Student: How can an antibody grip a surface where acidic and basic side chains sit close together, beside hydrophobic groups and exposed loop backbone? That is the problem on this Bet v I/Major latex protein domain-containing protein from Pentapetalae.

The target: MGAVTFTNEYTCPIPPTRAFKALILNGDNLIPKLMPQAFKSIELIQGDGGVGSIKQVNFAEGGPFKSVKHRVDEVNEEACKYNYTLIEGDVLMDKFEKICYEIELVASPDGGSITKSTTKYYPLGNYVINEEELKQRKISFNQHEIKSTGRRHASREIRKYKNTPTTATRNPTTNP

The starting antibody Fv: VH: QITLKESGPTLVKPTQTLTLTCTVSGFSLTSSRIHWIRQPPGKALEWLGVIFTGGRTAYNAAFMSRLTITKDNSKNQVVLTMNNMDPVDTATYYCARYTRSPRETGYWGQGTLVTVSS VL: DIQMTQSPSSLSASVGDRVTITCKASQDVSNDFAWYQQKPGKAPKLLIYDASYRATGVPDRFSGSGYGTDFTFTISSLQPEDIATYFCQQHLGGLWTFGQGTKLEIK

This is the structural model for those sequences.
């Protein structure tokens, strides 16, 4: 039985480059501050934060899960792409071999960004994934998917980040 | 120190049942999967099956009618049983550890050669 | 069942050569893919896990790449101790399949 894939999109009034720097590159520090009801801490336990690094996400108390470890699979700042795989933790529930996340931020027509999130659930052995049950769950294990009640607060905190303008791909020596 | 060691008979007659034991040390069977693999002399590796941490099993379809894998977590033992042996089943049999953690995976036993002959 | 097609079956190369071995999976295996080295009379040794990550203690000259169905293993500068048979392996969902192996020899 192959992987089960879900896609989600959500908008942010912050341009893709600034949002990526805040939520992805500085997300280990920022996300627990933005969403303390979901995330207690995110710790780098192996590597430097680049590809192959392992991070431990510690969830807030009161939820169904304690922690998860993920491995960083891709970091592409220019393309605003970030991929990672949940490789260990009680979130896998003996049902999943792994859960893969593929995150891409693209420009919104209105000057902000659209976050495209693809989640792939890989079954363990011959386990058959119940797609409808999985769709009905509202628990997000993706630290880069901000719950609806916290999204506006997150946008305000993200706006405080200093950033390179979204047109930084222009050659500064020929077209300042 | 992490070790795995296969033990059991080295000579089996056709139609008999093979029983091999993988004895592990330095880790818990509650946190690691144990795979069985065989290699006929001079040939490719053949995966036989796995026992997961919770005790569920999965088998290679080509062998599943003849295979049973069981374990005893307290004895640190995983047992392979293969029925109705045939001379084509002559091979070196390995057990191997797998975990999702990269530092704790990739350990294999040294293997045991099982010859099926009258 | 997922089948693995490994190429070439045998390969002869000189010390210092770049060596490349490929595997194709019959269906998408994500990056649940590994490369093993096996010397005569020994158990296989894991070299590359999850398609591209070197196992502990594996020299930098060994590398792997690929995703989905097409995977490549490279020795950047062949050393005398690298003479062995190399196997690819998919492990999607904890279910394994090995390639038939590539016997690597020194000219």
């Amino acid at each position: 039985m192959g992987a089960v894939t879900f896609t989600n999109e959500y908008t942010c009034p912050i341009p893709p480059t600034r949002a990526f720097k805040a939520l992805i590159l500085n997300g280990d520090n920022l996300i627990p501050k933005l969403m303390p009801q979901a995330f207690k801490s995110i710790e780098l336990i192996q590597g430097d934060g680049g590809v192959g690094s392992i991070k431990q996400v510690n969830f807030a108390e009161g939820g169904p899960f304690k922690s998860v470890k993920h491995r960083v699979d891709e970091v592409n700042e220019e393309a605003c792409k970030y991929n990672y795989t949940l490789i260990e933790g009680d979130v896998l529930m003996d049902k999943f071999e792994k859960i893969c996340y593929e995150i891409e931020l693209v420009a919104s027509p209105d000057g902000g960004s659209i976050t495209k999130s693809t989640t792939k659930y890989y079954p363990l052995g011959n386990y058959v994934i119940n797609e409808e049950e999985l769709k009905q769950r509202k628990i997000s294990f993706n630290q880069h998917e901000i719950k609806s009640t916290g999204r506006r607060h997150a946008s305000r905190e993200i706006r405080k980040y200093k950033n390179t303008p979204t047109t930084a791909t222009r050659n500064p020596t020929t077209n300042p | 120190q992490i070790t795995l060691k296969e033990s059991g008979p080295t000579l089996v007659k056709p139609t008999q049942t093979l029983t091999l034991t993988c004895t592990v040390s330095g880790f818990s069977l509650t946190s690691s999967r144990i795979h069985w693999i065989r290699q006929p002399p001079g040939k490719a590796l053949e995966w036989l099956g796995v026992i997961f941490t919770g005790g569920r099993t999965a088998y290679n379809a080509a062998f599943m009618s003849r295979l049973t894998i069981t374990k005893d977590n307290s004895k640190n033992q995983v047992v392979l049983t293969m029925n109705n042996m045939d001379p084509v089943d002559t091979a070196t049999y390995y057990c191997a550890r797998y975990t999702r953690s990269p530092r704790e995976t990739g350990y294999w036993g040294q293997g045991t050669l099982v010859t099926v002959s009258s | 069942d997922i089948q693995m097609t490994q190429s070439p079956s045998s390969l002869s190369a000189s010390v210092g050569d770049r060596v490349t071995i490929t595997c194709k999976a019959s269906q998408d295996v994500s990056n649940d893919f590994a490369w093993y080295q096996q010397k005569p009379g020994k158990a296989p040794k894991l070299l590359i896990y999850d398609a591209s990550y070197r196992a502990t203690g594996v020299p930098d000259r060994f590398s792997g790449s690929g995703y989905g169905t097409d995977f490549t293993f490279t020795i950047s500068s062949l050393q005398p101790e690298d003479i062995a048979t190399y196997f690819c392996q998919q492990h999607l969902g904890g279910l394994w399949t090995f390639g038939q192996g590539t016997k690597l020899e020194i000219k």

Tutor: None of these binders has been made or assayed; structures and binding effects are all predictions. Numbering is sequential along each chain. Binder residues carry VH or VL, and the rest are the target's.

Student: What happens with aspartate in place of both VL Ser30 and VL Asn31?

Tutor: This step is computed to be unfavorable. Both original residues hydrogen-bond to Lys98. The aspartates form salt bridges with it, and VL Asp31 also pairs with Arg71, but VL Ser30's packing against Tyr122 and VL Tyr53's against Arg71 disappear. Crowding carboxylates beside VL Asp32 may cost more than the bridges repay.

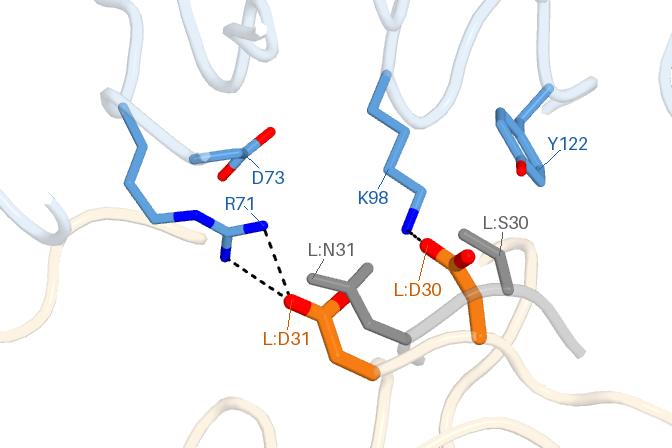
Aspartate in place of VL Ser30 and VL Asn31, with old side chains gray, new ones orange, and target Arg71, Lys98 and Tyr122 blue. Dashes in these pictures mark polar contacts in a single prediction; the discussion ignores those that don't recur across predictions.

Student: And aspartate in place of VH Ala58?

Tutor: The computed effect is neutral, so the starting design stays. Alanine has no lasting contact, whereas aspartate touches Gly125 and hydrogen-bonds to Asn126. Those bonds may only offset the cost of stripping water from a carboxylate.

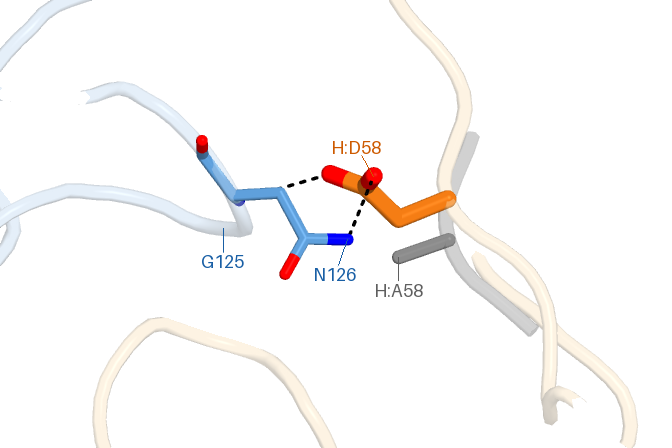
Aspartate in place of VH Ala58, with Gly125 and Asn126.

Student: What about isoleucine in place of VH Thr53, with histidine in place of VL Arg54?

Tutor: The pair is computed to be favorable and becomes the best design so far. The threonine only grazes Asp94, and neither the arginine nor either new residue holds a target contact. The contacts don't explain the gain.

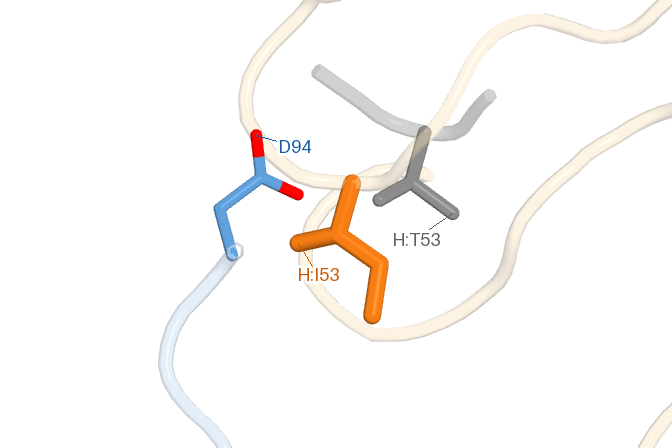
Isoleucine in place of VH Thr53, with Asp94.

Student: Glutamate in place of VH Arg100, and leucine in place of VH Arg103?

Tutor: That is computed to be strongly unfavorable, and the binder sits differently. VH Arg100 lies against Ile87 and pairs with Glu97, though close to the positive Lys98. Glutamate pairs with Arg71 and Lys98 instead, while leucine loses a faint touch on Gln46. The new salt bridges apparently cannot replace the old arrangement.

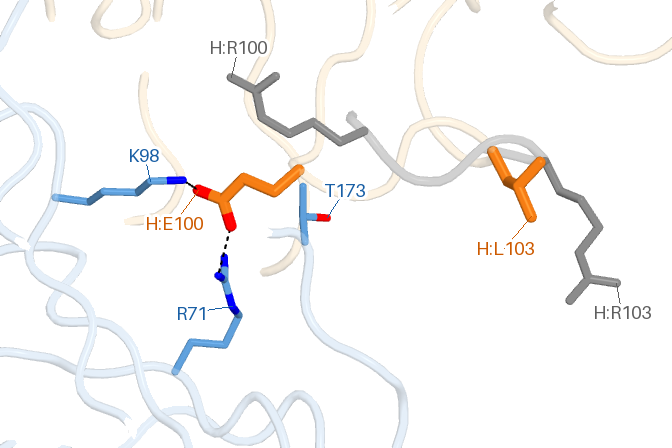
Glutamate in place of VH Arg100 and leucine in place of VH Arg103, with Arg71 and Lys98, the old binder overlaid on the new pose.

Student: How about aspartate in place of VH Arg100, with tryptophan in place of VL Asn31?

Tutor: This too is computed to be strongly unfavorable. The original residues engage Glu97 and Lys98, but the variant cannot be placed reliably, so its contacts are unknown. Both steps suggest that an acid suits VH position 100 poorly, though neither isolates it.

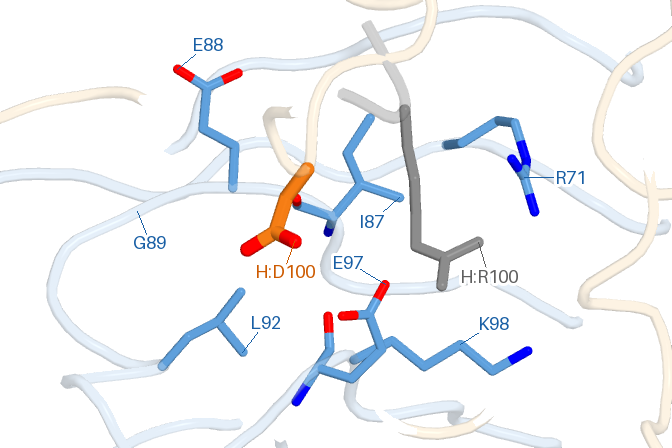
Aspartate in place of VH Arg100, overlaid on the earlier pose, with Ile87, Glu97 and Lys98.

Student: Lysine in place of VH Gly54, and glutamine in place of VL Ser30?

Tutor: Together they are computed to be strongly unfavorable. Lysine rests against Asp94, which glycine only brushes, and glutamine keeps serine's contacts with Lys98 and Tyr122. However, VL Asn31 loses its bond to Lys98, and packing on Arg71 and Gly52 thins. The longer glutamine may unsettle its neighbors.

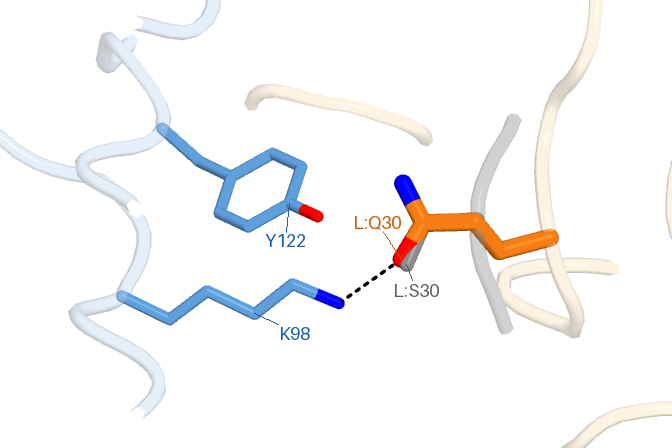
Glutamine in place of VL Ser30, with Lys98 and Tyr122.

Student: What does tyrosine in place of VL Leu95 do?

Tutor: This mutation is computed to be favorable and is carried forward. Tyrosine keeps leucine's contact with Gly125 and also reaches Met1, so its broad ring probably covers more surface. Meanwhile, VH Arg56 trades a salt bridge with Asp94 for a hydrogen bond to Asn126.

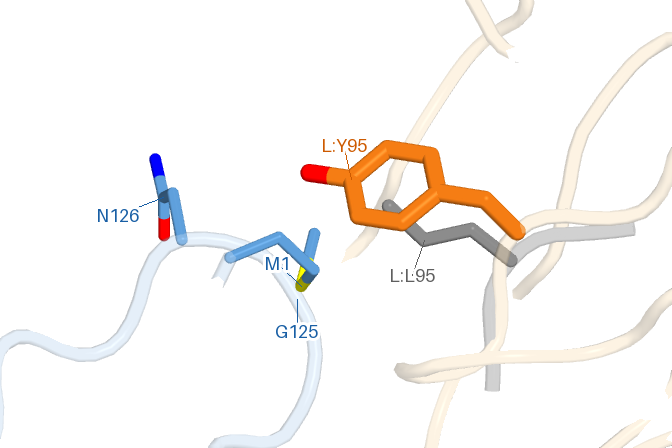
Tyrosine in place of VL Leu95, with Met1, Gly125 and Asn126.

Student: Valine in place of VH Phe52, with tyrosine in place of VL Ser30?

Tutor: The computed result is strongly unfavorable. Valine keeps Leu124 and touches Asp94, but gives up Gly125. Tyrosine lies against Gly2 and Tyr122, without serine's hydrogen bonds to Lys98 and Tyr122, and VL Leu92 loses hold of Tyr122. The missing ring, the added bulk or both could be responsible.

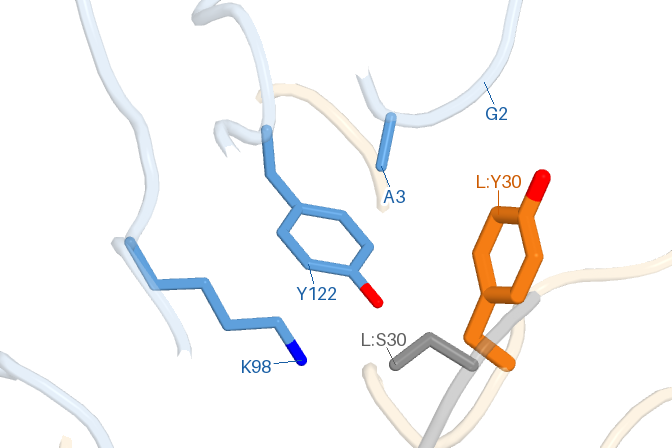
Tyrosine in place of VL Ser30, with Gly2, Lys98 and Tyr122.

Student: And asparagine in place of VH Thr99, with alanine in place of VH Glu104?

Tutor: They are computed to make little difference and are not kept. Neither position engages the target consistently, before or after, although a backbone hydrogen bond from VL Gly94 to Glu97 disappears.

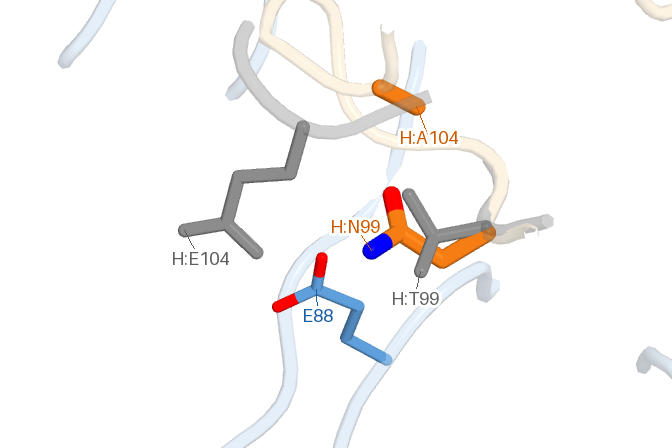
Asparagine in place of VH Thr99 and alanine in place of VH Glu104, with Glu88.

Student: What about asparagine in place of VH Thr99 alone?

Tutor: Again the step is computed to be neutral, leaving the best design so far unchanged. Unlike threonine, asparagine just reaches Glu88. VH Pro102 meets Gln46 and VL Tyr95 bonds to the Asn126 backbone, but extra contacts need not improve predicted binding.

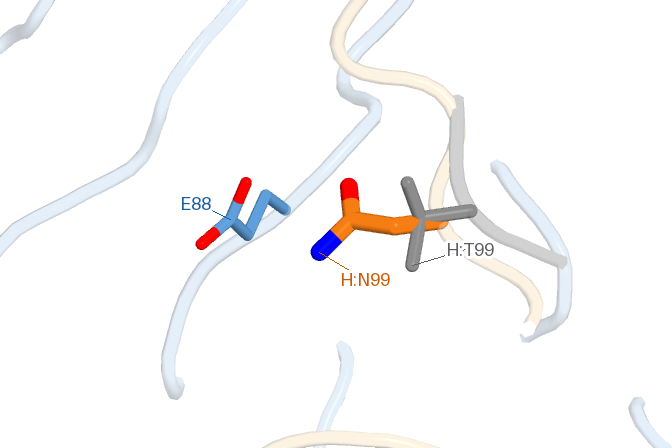
Asparagine in place of VH Thr99, with Glu88.

Student: Isoleucine in place of VL Leu92, and glutamate in place of VL Tyr95?

Tutor: That combination is computed to be unfavorable. Both positions lose Met1. Isoleucine retains Tyr122, but glutamate hardly reaches Gly125. A carboxylate is plausibly a poor substitute for a ring lying against methionine and backbone, though isoleucine may contribute.

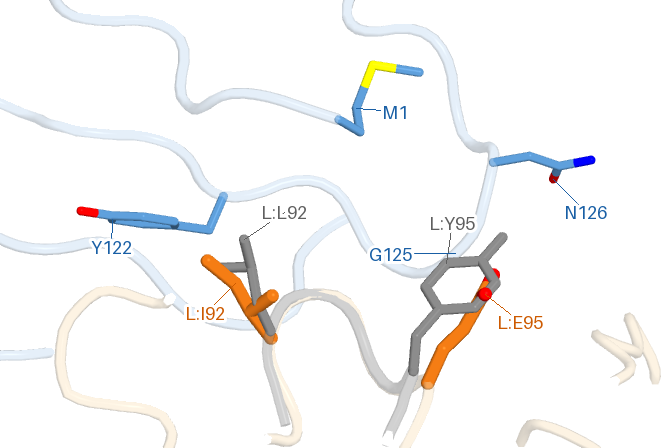
Isoleucine in place of VL Leu92 and glutamate in place of VL Tyr95, with Met1, Tyr122 and Gly125.

Student: How about aspartate in place of VH Gly54, with asparagine in place of VH Arg56?

Tutor: The computed effect is unfavorable. Glycine's backbone hydrogen bond to Asp94 gives way to an acid pressed against an acid, which probably repels. The shorter asparagine loses arginine's bonds to Asn126 and the backbones of Asp94 and Leu124.

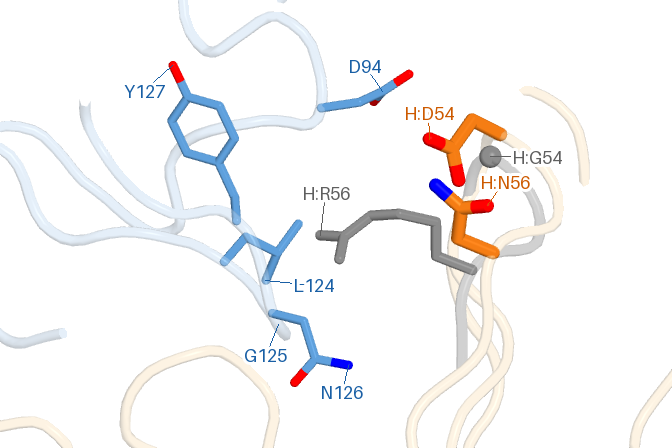
Aspartate in place of VH Gly54 and asparagine in place of VH Arg56, with Asp94, Leu124 and Asn126.

Student: Lysine in place of VH Arg33, and methionine in place of VL Ser30?

Tutor: These are computed to be strongly unfavorable, and no dependable binding geometry emerges. The arginine pairs with Glu97, and the serine bonds to Lys98 and Tyr122. Lysine keeps the charge but lacks arginine's flat array of hydrogen-bond donors, while methionine has no hydroxyl. Either could matter.

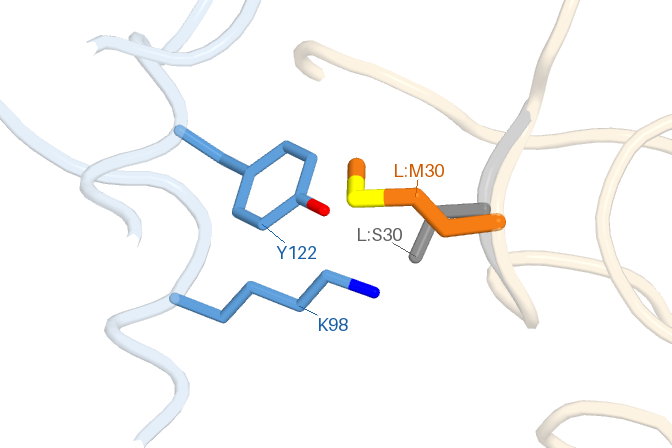
Methionine in place of VL Ser30, overlaid on the earlier pose, with Lys98 and Tyr122.

Student: And lysine in place of both VH Ile53 and VH Gly54?

Tutor: This is computed to be neutral and is not kept. VH Lys53 loses isoleucine's slight touch on Asp94. VH Lys54 replaces the backbone bond to Asp94 with packing, and VH Arg56 releases Asn126. Neither lysine forms a salt bridge, which may be why the added charge brings nothing.

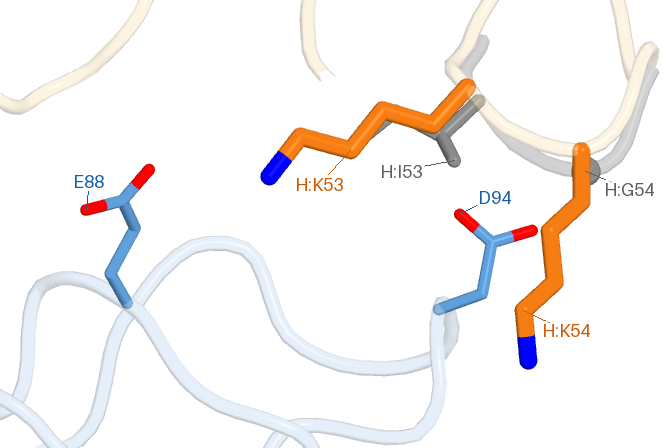
Lysine in place of VH Ile53 and VH Gly54, with Glu88 and Asp94.

Student: What about alanine in place of VH Glu104, with leucine in place of VL Trp96?

Tutor: The pair is computed to be favorable and is kept. Neither position has a lasting target contact before or after, so the effect is presumably indirect. VH Ile53 now settles against Met93 and Asp94, and VH Tyr98 against Glu97. VH Arg100 loses its salt bridge to Glu97 but escapes the like charge of Arg71. Smaller side chains may let the loops reseat. Since the alanine appears earlier in a neutral step, the leucine or the combination seems the likelier cause.

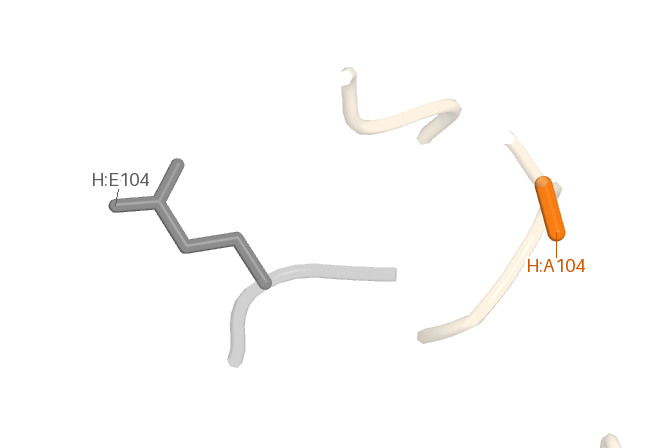
Alanine in place of VH Glu104, the old binder overlaid on the new pose, with no target residue near enough to draw.

Student: Which design is best overall?

Tutor: That one, computed to be far more favorable than the start, with a confidently predicted interface. It carries VH Ile53, VH Ala104, VL His54, VL Tyr95 and VL Leu96.

Its sequence: VH: QITLKESGPTLVKPTQTLTLTCTVSGFSLTSSRIHWIRQPPGKALEWLGVIFIGGRTAYNAAFMSRLTITKDNSKNQVVLTMNNMDPVDTATYYCARYTRSPRATGYWGQGTLVTVSS VL: DIQMTQSPSSLSASVGDRVTITCKASQDVSNDFAWYQQKPGKAPKLLIYDASYHATGVPDRFSGSGYGTDFTFTISSLQPEDIATYFCQQHLGGYLTFGQGTKLEIK

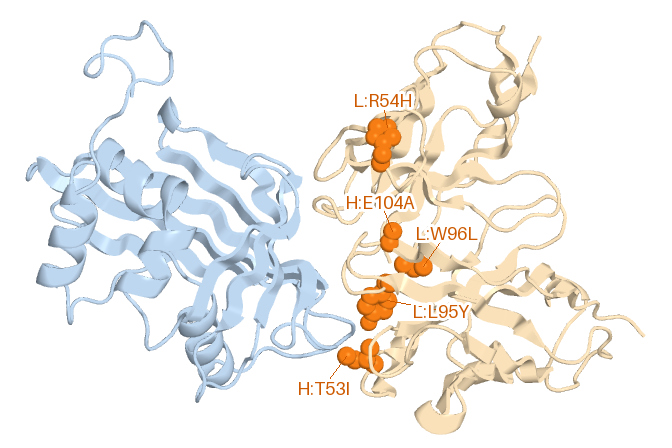
The final complex, with the target pale blue, the binder pale orange and the mutated side chains as orange spheres.

Student: So what does this target want from a binder?

Tutor: The predictions favor precisely placed charges: VH Arg33 and VH Arg103 at Glu97, VL Asp32 at Lys98, and VL Asp50 at Arg71. They also favor long hydrogen-bond donors, VH Arg56 and VH Arg100, reaching target backbone. Around Tyr122, Leu124 and Gly125, they prefer aromatic or hydrophobic cover from VH Phe52, VL Leu92 and VL Tyr95, the only gain traced to a single mutation. Beside Lys98, they prefer small polar residues, VL Ser30 and VL Asn31.

On the evidence of paired mutations, they disfavor enlarging or charging VL Ser30, shrinking VH Phe52, and placing acids at VH positions 54 and 100 or VL position 95.